The target was a GIY-YIG nuclease superfamily protein from Alphaproteobacteria.

Target sequence: MRVDESRCTAAYIMASRRHGTLYTGSALDLIPRVGDHKQGVGSKFVAKYGVTKLVWFEQFMSEARDREYEIKHWNRDWKVELIERSNPDWNDLFPVLSGAELPRRRSGS

Starting minibinder sequence: MSEAERAYRRYVEQYARYAGRDYSGTADRARGMFNIAKGIFLSRELRAARGVPDRRERRRAKRALFRLNKEIERDARRLIRELRRRERQ

A model of the two together, with the target as the first chain:
């Protein structure tokens, strides 16, 4: 029984832009899943509406299925509030998550 | 302060610099920042652990991450309670 790796999932929200179209999902391996979305091969909805910014996620040490289901059924205002608690500028979190763009001592100042 | 808490606070500071904001002053934003910082750390560590060929080492690494996650969550709850206490004054 392969329980350990298959049970640690993440819940996430993608957006097209600040206050744009939202997509809620979950994944066993978040980094390649978001990569698929950015390449237009993750879902038809994401590809159709350009929903390619990772604006929120939560990593669990167990399955995130209940959390994803809960968030999917929230109204839009609640999802926006969830995003803005940690990411009020709607920054794409994927460069930091994937290590492709590490935080700098000074971010452009 | 534990080593786990110090490491976690460094991740929160790194994220605040990346985002160009200081989120440390309110309970609502502190919870969100802890979730994101924890998520970055755990997602990377779980991915690294999946690459370890020895099953026993993988399970050991995951078990250690599970403990660390509980410590981080405990420390986050303490901080959030303190911030809410200050907000009520």
């Amino acid at each position: 029984m392969r329980v350990d790796e298959s049970r640690c999932t993440a819940a996430y929200i993608m957006a097209s832009r600040r206050h744009g179209t939202l997509y809620t999902g979950s994944a066993l391996d978040l980094i390649p899943r978001v990569g698929d979305h950015k390449q237009g091969v993750g879902s038809k909805f994401v590809a159709k509406y350009g929903v390619t910014k990772l604006v929120w996620f939560e990593q669990f040490m167990s399955e995130a299925r209940d959390r994803e289901y809960e968030i999917k059924h929230w109204n839009r205002d609640w999802k926006v509030e969830l995003i803005e608690r940690s990411n009020p500028d709607w920054n794409d979190l994927f460069p930091v998550l994937s290590g492709a763009e590490l935080p700098r001592r000074r971010s452009g100042s | 302060m534990s080593e786990a808490e110090r490491a976690y606070r460094r991740y929160v500071e790194q994220y605040a610099r990346y985002a160009g904001r200081d989120y440390s002053g309110t309970a609502d934003r502190a919870r969100g920042m802890f979730n994101i910082a924890k998520g970055i750390f755990l997602s990377r560590e779980l991915r690294a652990a999946r690459g370890v060929p020895d099953r026993r080492e993988r399970r050991r690494a995951k078990r250690a991450l599970f403990r660390l996650n509980k410590e981080i969550e405990r420390d986050a709850r303490r901080l959030i309670r303190e911030l809410r206490r200050r907000e009520r004054q």

All structures and binding outcomes here were computed, and none was checked by experiment.

## Trial 1: Positions 42 and 43

Leu42Asp and Ser43Pro, in the binder's second helix, were predicted to weaken binding greatly. Leu42 had rested against the target's Gln59 and Met61, and Ser43 had hydrogen-bonded to that glutamine. The variant could not be placed reliably, perhaps because aspartate is costly to bury and proline disrupts helices. The starting design remained the parent sequence.

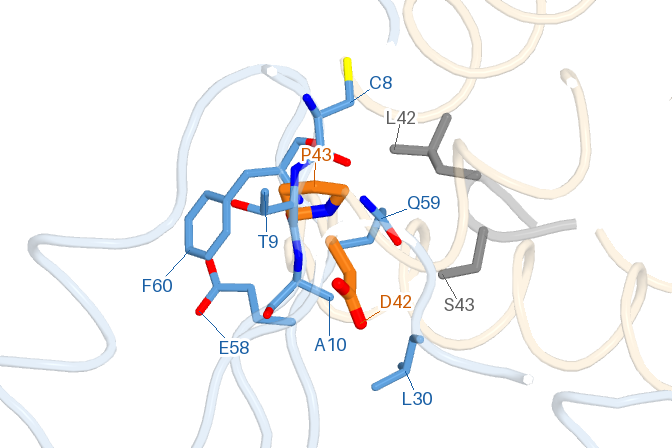
Leu42Asp and Ser43Pro are overlaid on the earlier pose, with old side chains gray, new ones orange and target residues, including Gln59, blue. Throughout, dashed lines are the polar contacts of just the one model drawn; only those that persist from model to model count as bonds in the text.

## Trial 2: Positions 31 and 66

Arg31Tyr in helix 2 and Phe66Leu in helix 3 left predicted binding about the same, and neither was kept. Tyrosine removed a positive charge near the target's Arg85 but found no lasting partner. Leucine met the target's Met61 as phenylalanine had, suggesting that this contact did not require a ring.

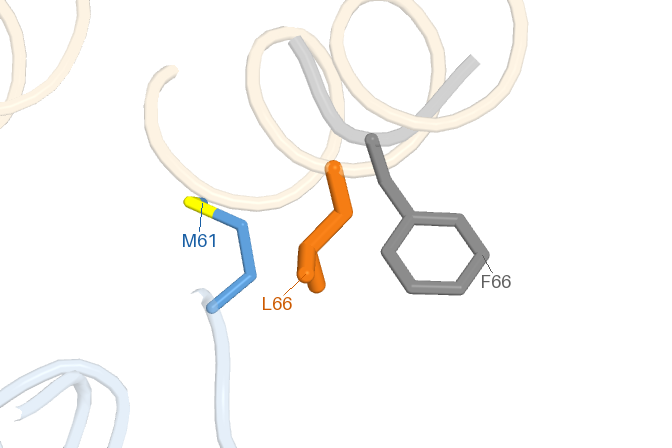
Phe66Leu is shown beside target Met61.

## Trial 3: Along helix 2

Leu42Phe, Ser43Val and Arg50Tyr together ranked worse. Valine traded a hydrogen bond for packing against the target's Ile31, Phe57, Gln59 and Leu97. However, binder positions 42 and 46 both lost target Met61, and Tyr50 gave up arginine's bonds to target Asp29 and the Leu28 backbone. Those losses may have outweighed the new packing.

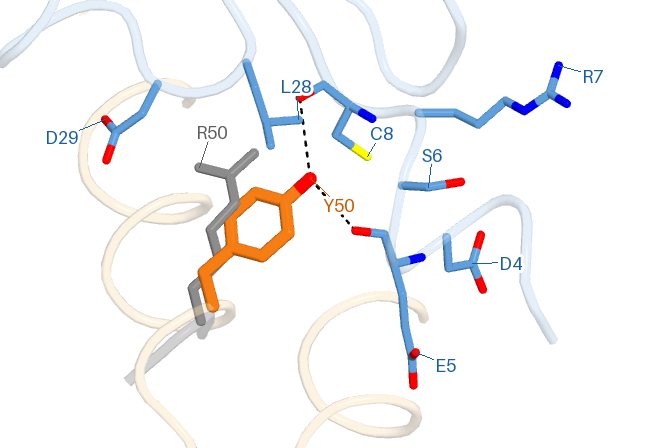
Arg50Tyr appears among target residues including Glu5, Cys8, Leu28 and Asp29.

## Trial 4: Charged positions

The calculation strongly disfavored Arg17Glu, Asp28Ser and Arg58Leu, and gave no trustworthy binding arrangement. Arg58, in helix 3, had formed a salt bridge with target Glu5, which leucine could not replace. Arg17 in helix 1 and Asp28 in a loop had only grazed target arginines, so the old contacts hardly explained so large a drop.

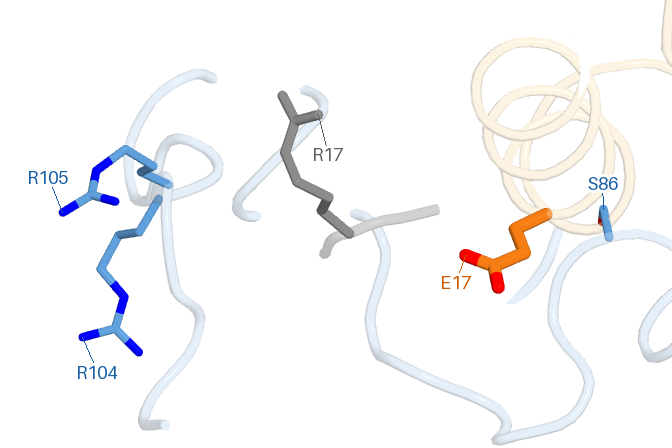
Arg17Glu is superimposed on the earlier pose near target Ser86, Arg104 and Arg105.

## Trial 5: A loop and helix 3

Asp28Glu, Ala61Arg and Lys62Phe were predicted to strengthen binding, and all entered the parent sequence. In the loop, the longer glutamate formed a salt bridge with target Arg85, which aspartate had scarcely reached. Phe62 settled against the target's Glu5 and Cys8, replacing lysine's glancing contacts, while Arg61 had no steady partner. Either new interaction could have helped, but neither was tested alone.

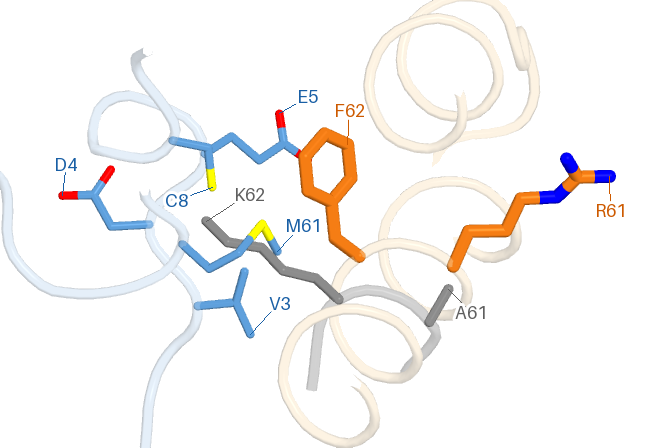
Lys62Phe and Ala61Arg are drawn with target Val3, Asp4, Glu5, Cys8 and Met61.

## Trial 6: Positions 17, 33 and 40

With Arg17Lys, Met33Gln and Ile40Gln, the design came out far behind in the prediction and lacked a reliable pose. Arg17 and Met33 had only brushed the target, whereas Ile40, in helix 2, had sat against its Phe57, Val96 and Leu97. Putting a polar amide on that hydrophobic patch was the likeliest cause.

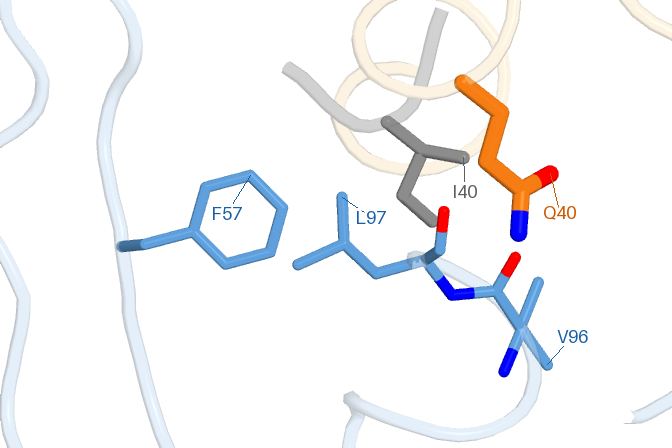
Ile40Gln is laid onto the earlier pose beside target Phe57, Val96 and Leu97.

## Trial 7: Positions 44, 46 and 62

Arg44Ser, Leu46Met and Phe62Tyr were expected to reduce affinity. The short serine lost arginine's hydrogen bond to the backbone of target Val96 and its contact with Leu97. Met46 and Tyr62 both left target Cys8, the former adding target Thr9 and Phe60, the latter moving to Val3. The whole binder shifted too, obscuring each mutation's share.

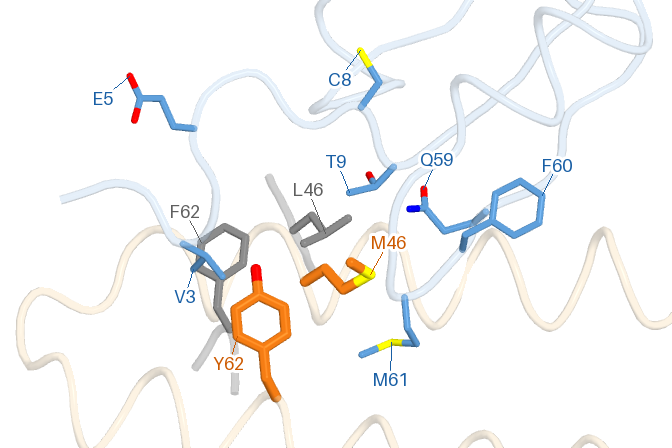
Leu46Met and Phe62Tyr appear with target residues including Val3, Cys8, Gln59 and Met61.

## Trial 8: Positions 15, 28 and 65

Tyr15Phe, Glu28Asn and Leu65Phe ranked far worse. Without its hydroxyl, residue 15 in helix 1 still touched target Leu93 but no longer bonded to the Ser86 backbone. Neutral Asn28 lost the salt bridge to target Arg85. Phe65 gained target Met61, yet the binder's Leu46 lost it and Ile40 lost target Phe57, so disturbed helix 2 packing may have contributed.

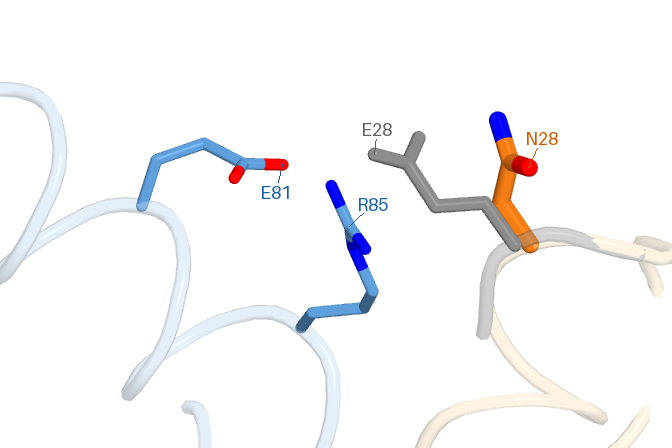
Glu28Asn is shown with target Glu81 and Arg85.

## Trial 9: Alanines in helix 2

Gly32Ala, Gly39Ala and Arg47Ala were disfavored by the calculation. The added methyl groups found partners, Ala32 on target Arg85 and Ser86, and Ala39 on target Phe57 and Glu58. But Ala47 barely reached target Ile31, where arginine had packed, and the binder's Ile40 lost target Leu97. Small new contacts apparently did not make up for the established ones.

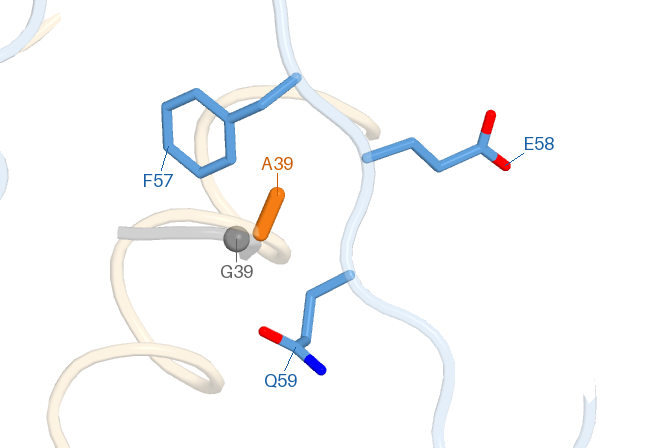
Gly39Ala is drawn beside target Phe57, Glu58 and Gln59.

## Trial 10: Positions 36, 40 and 50

Predicted binding weakened sharply with Ile36Met, Ile40Gln and Arg50Tyr, and no dependable pose emerged. The isoleucines had covered the target's Phe57, Leu93, Val96 and Leu97, while Arg50 had bonded to its backbone at Cys8 and Leu28. Ile40Gln had now accompanied this result twice, suggesting a need for a hydrophobic residue there, though other mutations came along each time.

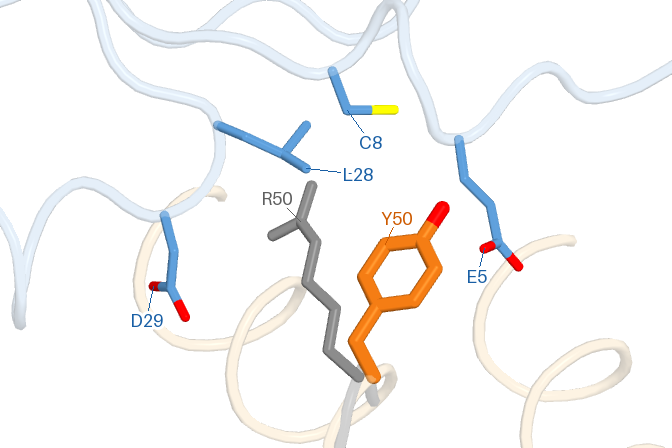
Arg50Tyr is overlaid on the earlier pose with target Glu5, Cys8, Leu28 and Asp29.

## Trial 11: Across the helices

Tyr18His, Ile36Val and Arg58Tyr came out behind in the prediction. Tyr18, in helix 1, had lain against target Asn91, Asp92, Leu93 and Val96 and bonded to the Asp92 backbone; histidine held none of this. The shorter Val36 only skimmed target Phe57. Tyr58 gained packing on target Glu5, seemingly too little to compensate.

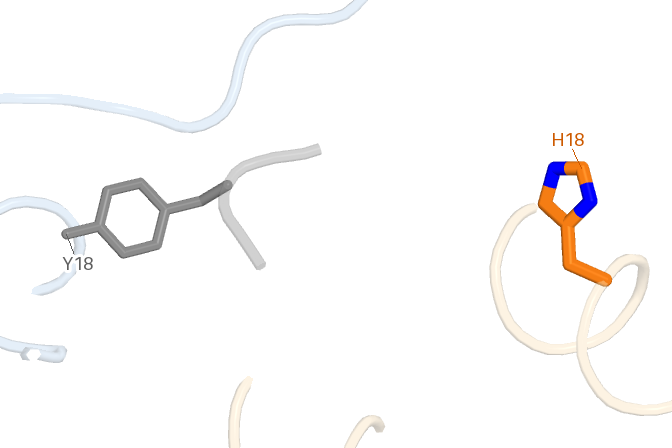
Tyr18His is shown with the old binder laid onto the new pose and no target residue near enough to draw.

## Trial 12: Positions 46, 50 and 63

Leu46Ala, Arg50Leu and Arg63Gly were expected to reduce affinity severely, leaving the binder's placement uncertain. Leu46 had spanned the target's Cys8, Gln59 and Met61, Arg50 had bonded to its backbone, and Arg63 had leaned on its Val3. Alanine and glycine offer little surface, and leucine's side chain cannot donate hydrogen bonds, so several supports probably went at once.

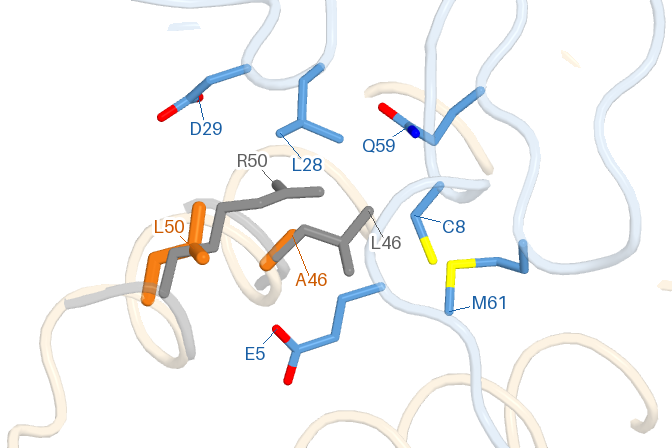
Arg50Leu and Leu46Ala are placed on the earlier pose near target residues including Cys8, Leu28, Gln59 and Met61.

## Trial 13: A loop and helix 2

The variant carrying Arg21Gln, Leu42Tyr and Leu46Met ranked worse. In the loop, glutamine lost arginine's salt bridge to target Asp89 and most of its contact with Pro88. Tyr42 and Met46 both packed against target Gln59 and Met61, although the binder's Phe62 lost target Cys8. The missing charge pair was one plausible cause.

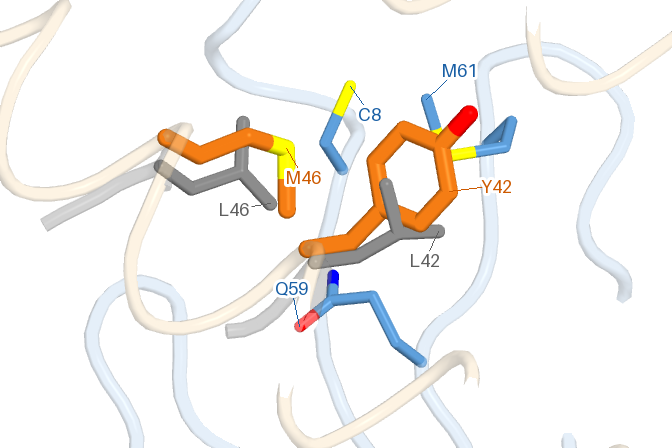
Leu46Met and Leu42Tyr appear beside target Cys8, Gln59 and Met61.

## Trial 14: Positions 29, 42 and 69

Arg29Glu, Leu42Met and Asn69Leu were heavily disfavored by the calculation. Loop residue 29 lost a faint contact with target Arg85, residue 42 moved from target Met61 to Gln59, and residue 69 stayed on Met61. The binder's Ile36 also slipped from target Phe57 to Ser86. These modest rearrangements did not readily explain the size of the drop.

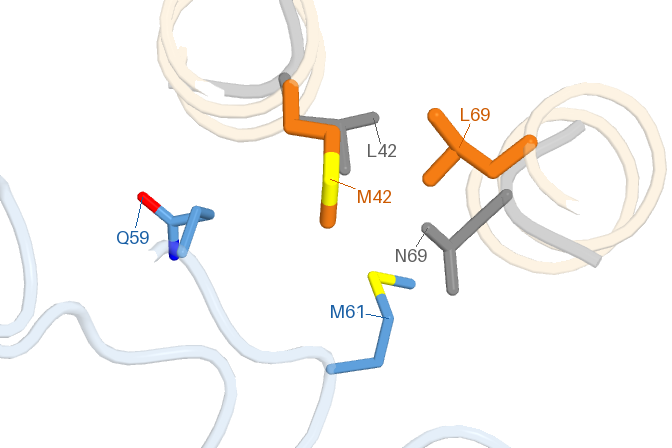
Leu42Met and Asn69Leu are drawn with target Gln59 and Met61.

## Trial 15: Helices 1 and 3

Ala19Glu and Phe62Trp were predicted to weaken binding. Glutamate lost alanine's light touch on target Asn91. Tryptophan kept the target's Glu5 and Cys8 and spread onto its Val3, Asp4 and Met61. The contacts left the result unexplained, but showed that touching more residues did not guarantee a better rank.

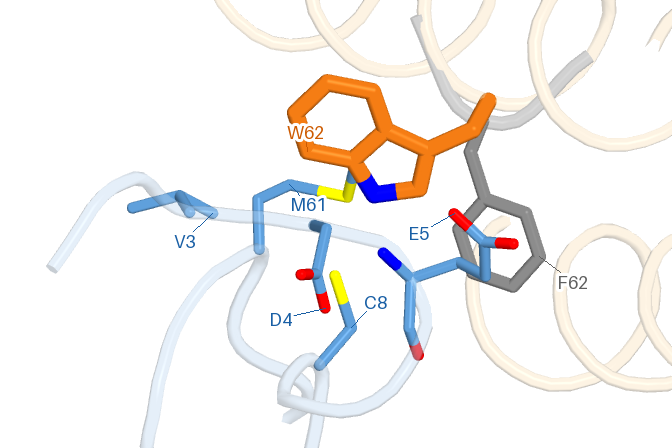
Phe62Trp is shown among target Val3, Asp4, Glu5, Cys8 and Met61.

## Trial 16: Helix 1 and a loop

Ala7Ile, Tyr15Gln and Thr26Asp came out ahead in the prediction and joined the parent sequence. Positions 7 and 26 had no steady target contact before or after. Gln15 surrendered tyrosine's contacts with target Ser86 and Leu93, and the binder's Glu28 lost its salt bridge but escaped the like charge of target Glu81.

Meanwhile, Gln14 met target Val96, Tyr23 hydrogen-bonded to target Asp89, and Arg29 packed against target Pro88. The benefit therefore seemed indirect, arising as neighboring binder residues resettled.

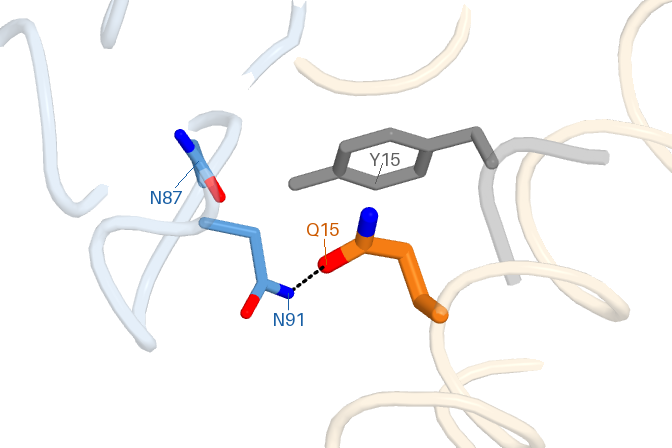
Tyr15Gln appears near target Asn87 and Asn91, with the old binder superimposed on the new pose.

## Trial 17: Positions 31 and 43

The calculation favored Arg31Glu and Ser43Val, and both were carried forward. Residue 31 had no stable target contact in either form. Valine replaced serine's hydrogen bond to target Gln59 with packing against Leu30, Ile31, Gln59 and Leu97, a largely hydrophobic site that plausibly suited it. Ser43Val had also appeared in trial 3, hinting that its companions caused that setback, though it was never tested alone.

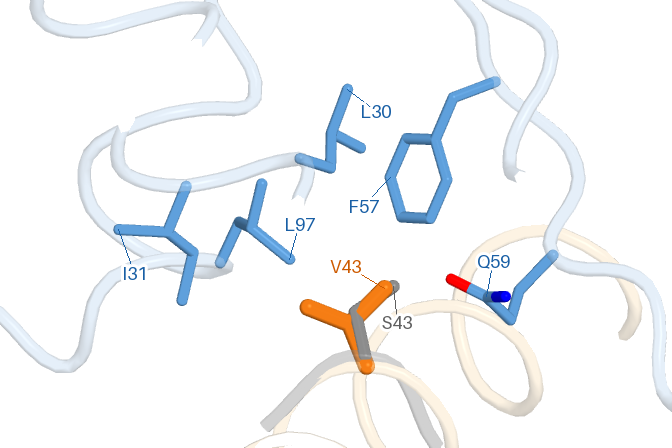
Ser43Val is drawn with target Leu30, Ile31, Phe57, Gln59 and Leu97.

## Trial 18: Positions 40 and 59

Ile40Leu and Arg59Lys ranked worse than the parent sequence. Leucine touched the same target residues as isoleucine, Phe57, Val96 and Leu97, and Lys59 no longer sat close to the like charge of target Arg2. Neither change explained the outcome. Farther off, alongside some gains, the binder's Tyr18 lost target Pro95 and Tyr23 lost a hydrogen bond to target Asn91.

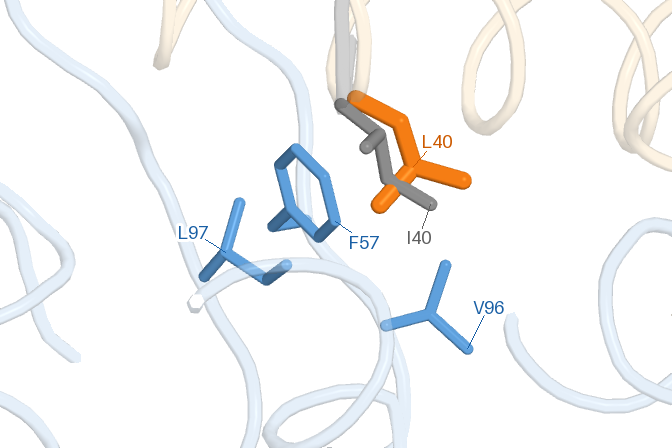
Ile40Leu is shown against target Phe57, Val96 and Leu97.

## What the predictions favored

The best design came from trial 17 and ranked far better than the start, with a confidently predicted interface. It carried Ala7Ile, Tyr15Gln, Thr26Asp, Asp28Glu, Arg31Glu, Ser43Val, Ala61Arg and Lys62Phe.

Final sequence: MSEAERIYRRYVEQQARYAGRDYSGDAERAEGMFNIAKGIFLVRELRAARGVPDRRERRRRFRALFRLNKEIERDARRLIRELRRRERQ

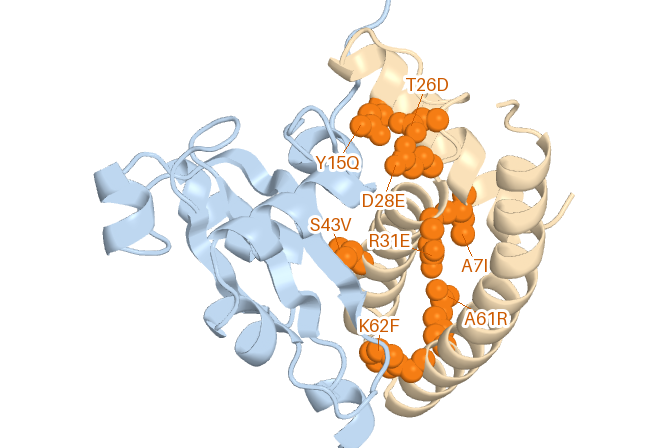
The final complex shows the target in pale blue and the binder in pale orange, with side chains changed from the start as orange spheres.

The predictions favored a hydrophobic face on binder helix 2. Ile36 and Ile40 covered the target's patch of Phe57, Leu93, Val96 and Leu97, Val43 reached its Leu30 and Ile31, and Leu42 and Leu46 lay on its Gln59 and Met61. Helix 3 extended that surface, with Phe62 on target Glu5 and Leu65, Phe66 and Asn69 around Met61.

Around this core, the favored binder used arginines: Arg21 and Arg47 paired with target Asp89 and Asp29, while Arg29, Arg44 and Arg50 hydrogen-bonded to the target's backbone. Tyr18 supplied aromatic packing, and Tyr23 added hydrogen bonds.

Because mutations always came in groups, lessons about single positions remained inferences. The predictions argued against glutamine at binder position 40, aspartate or proline in the hydrophobic face, smaller residues at 18, 36 and 46, and replacing the arginines around the core. Variants enlarging Phe62 also ranked worse, so the calculation seemed to favor fit over sheer bulk.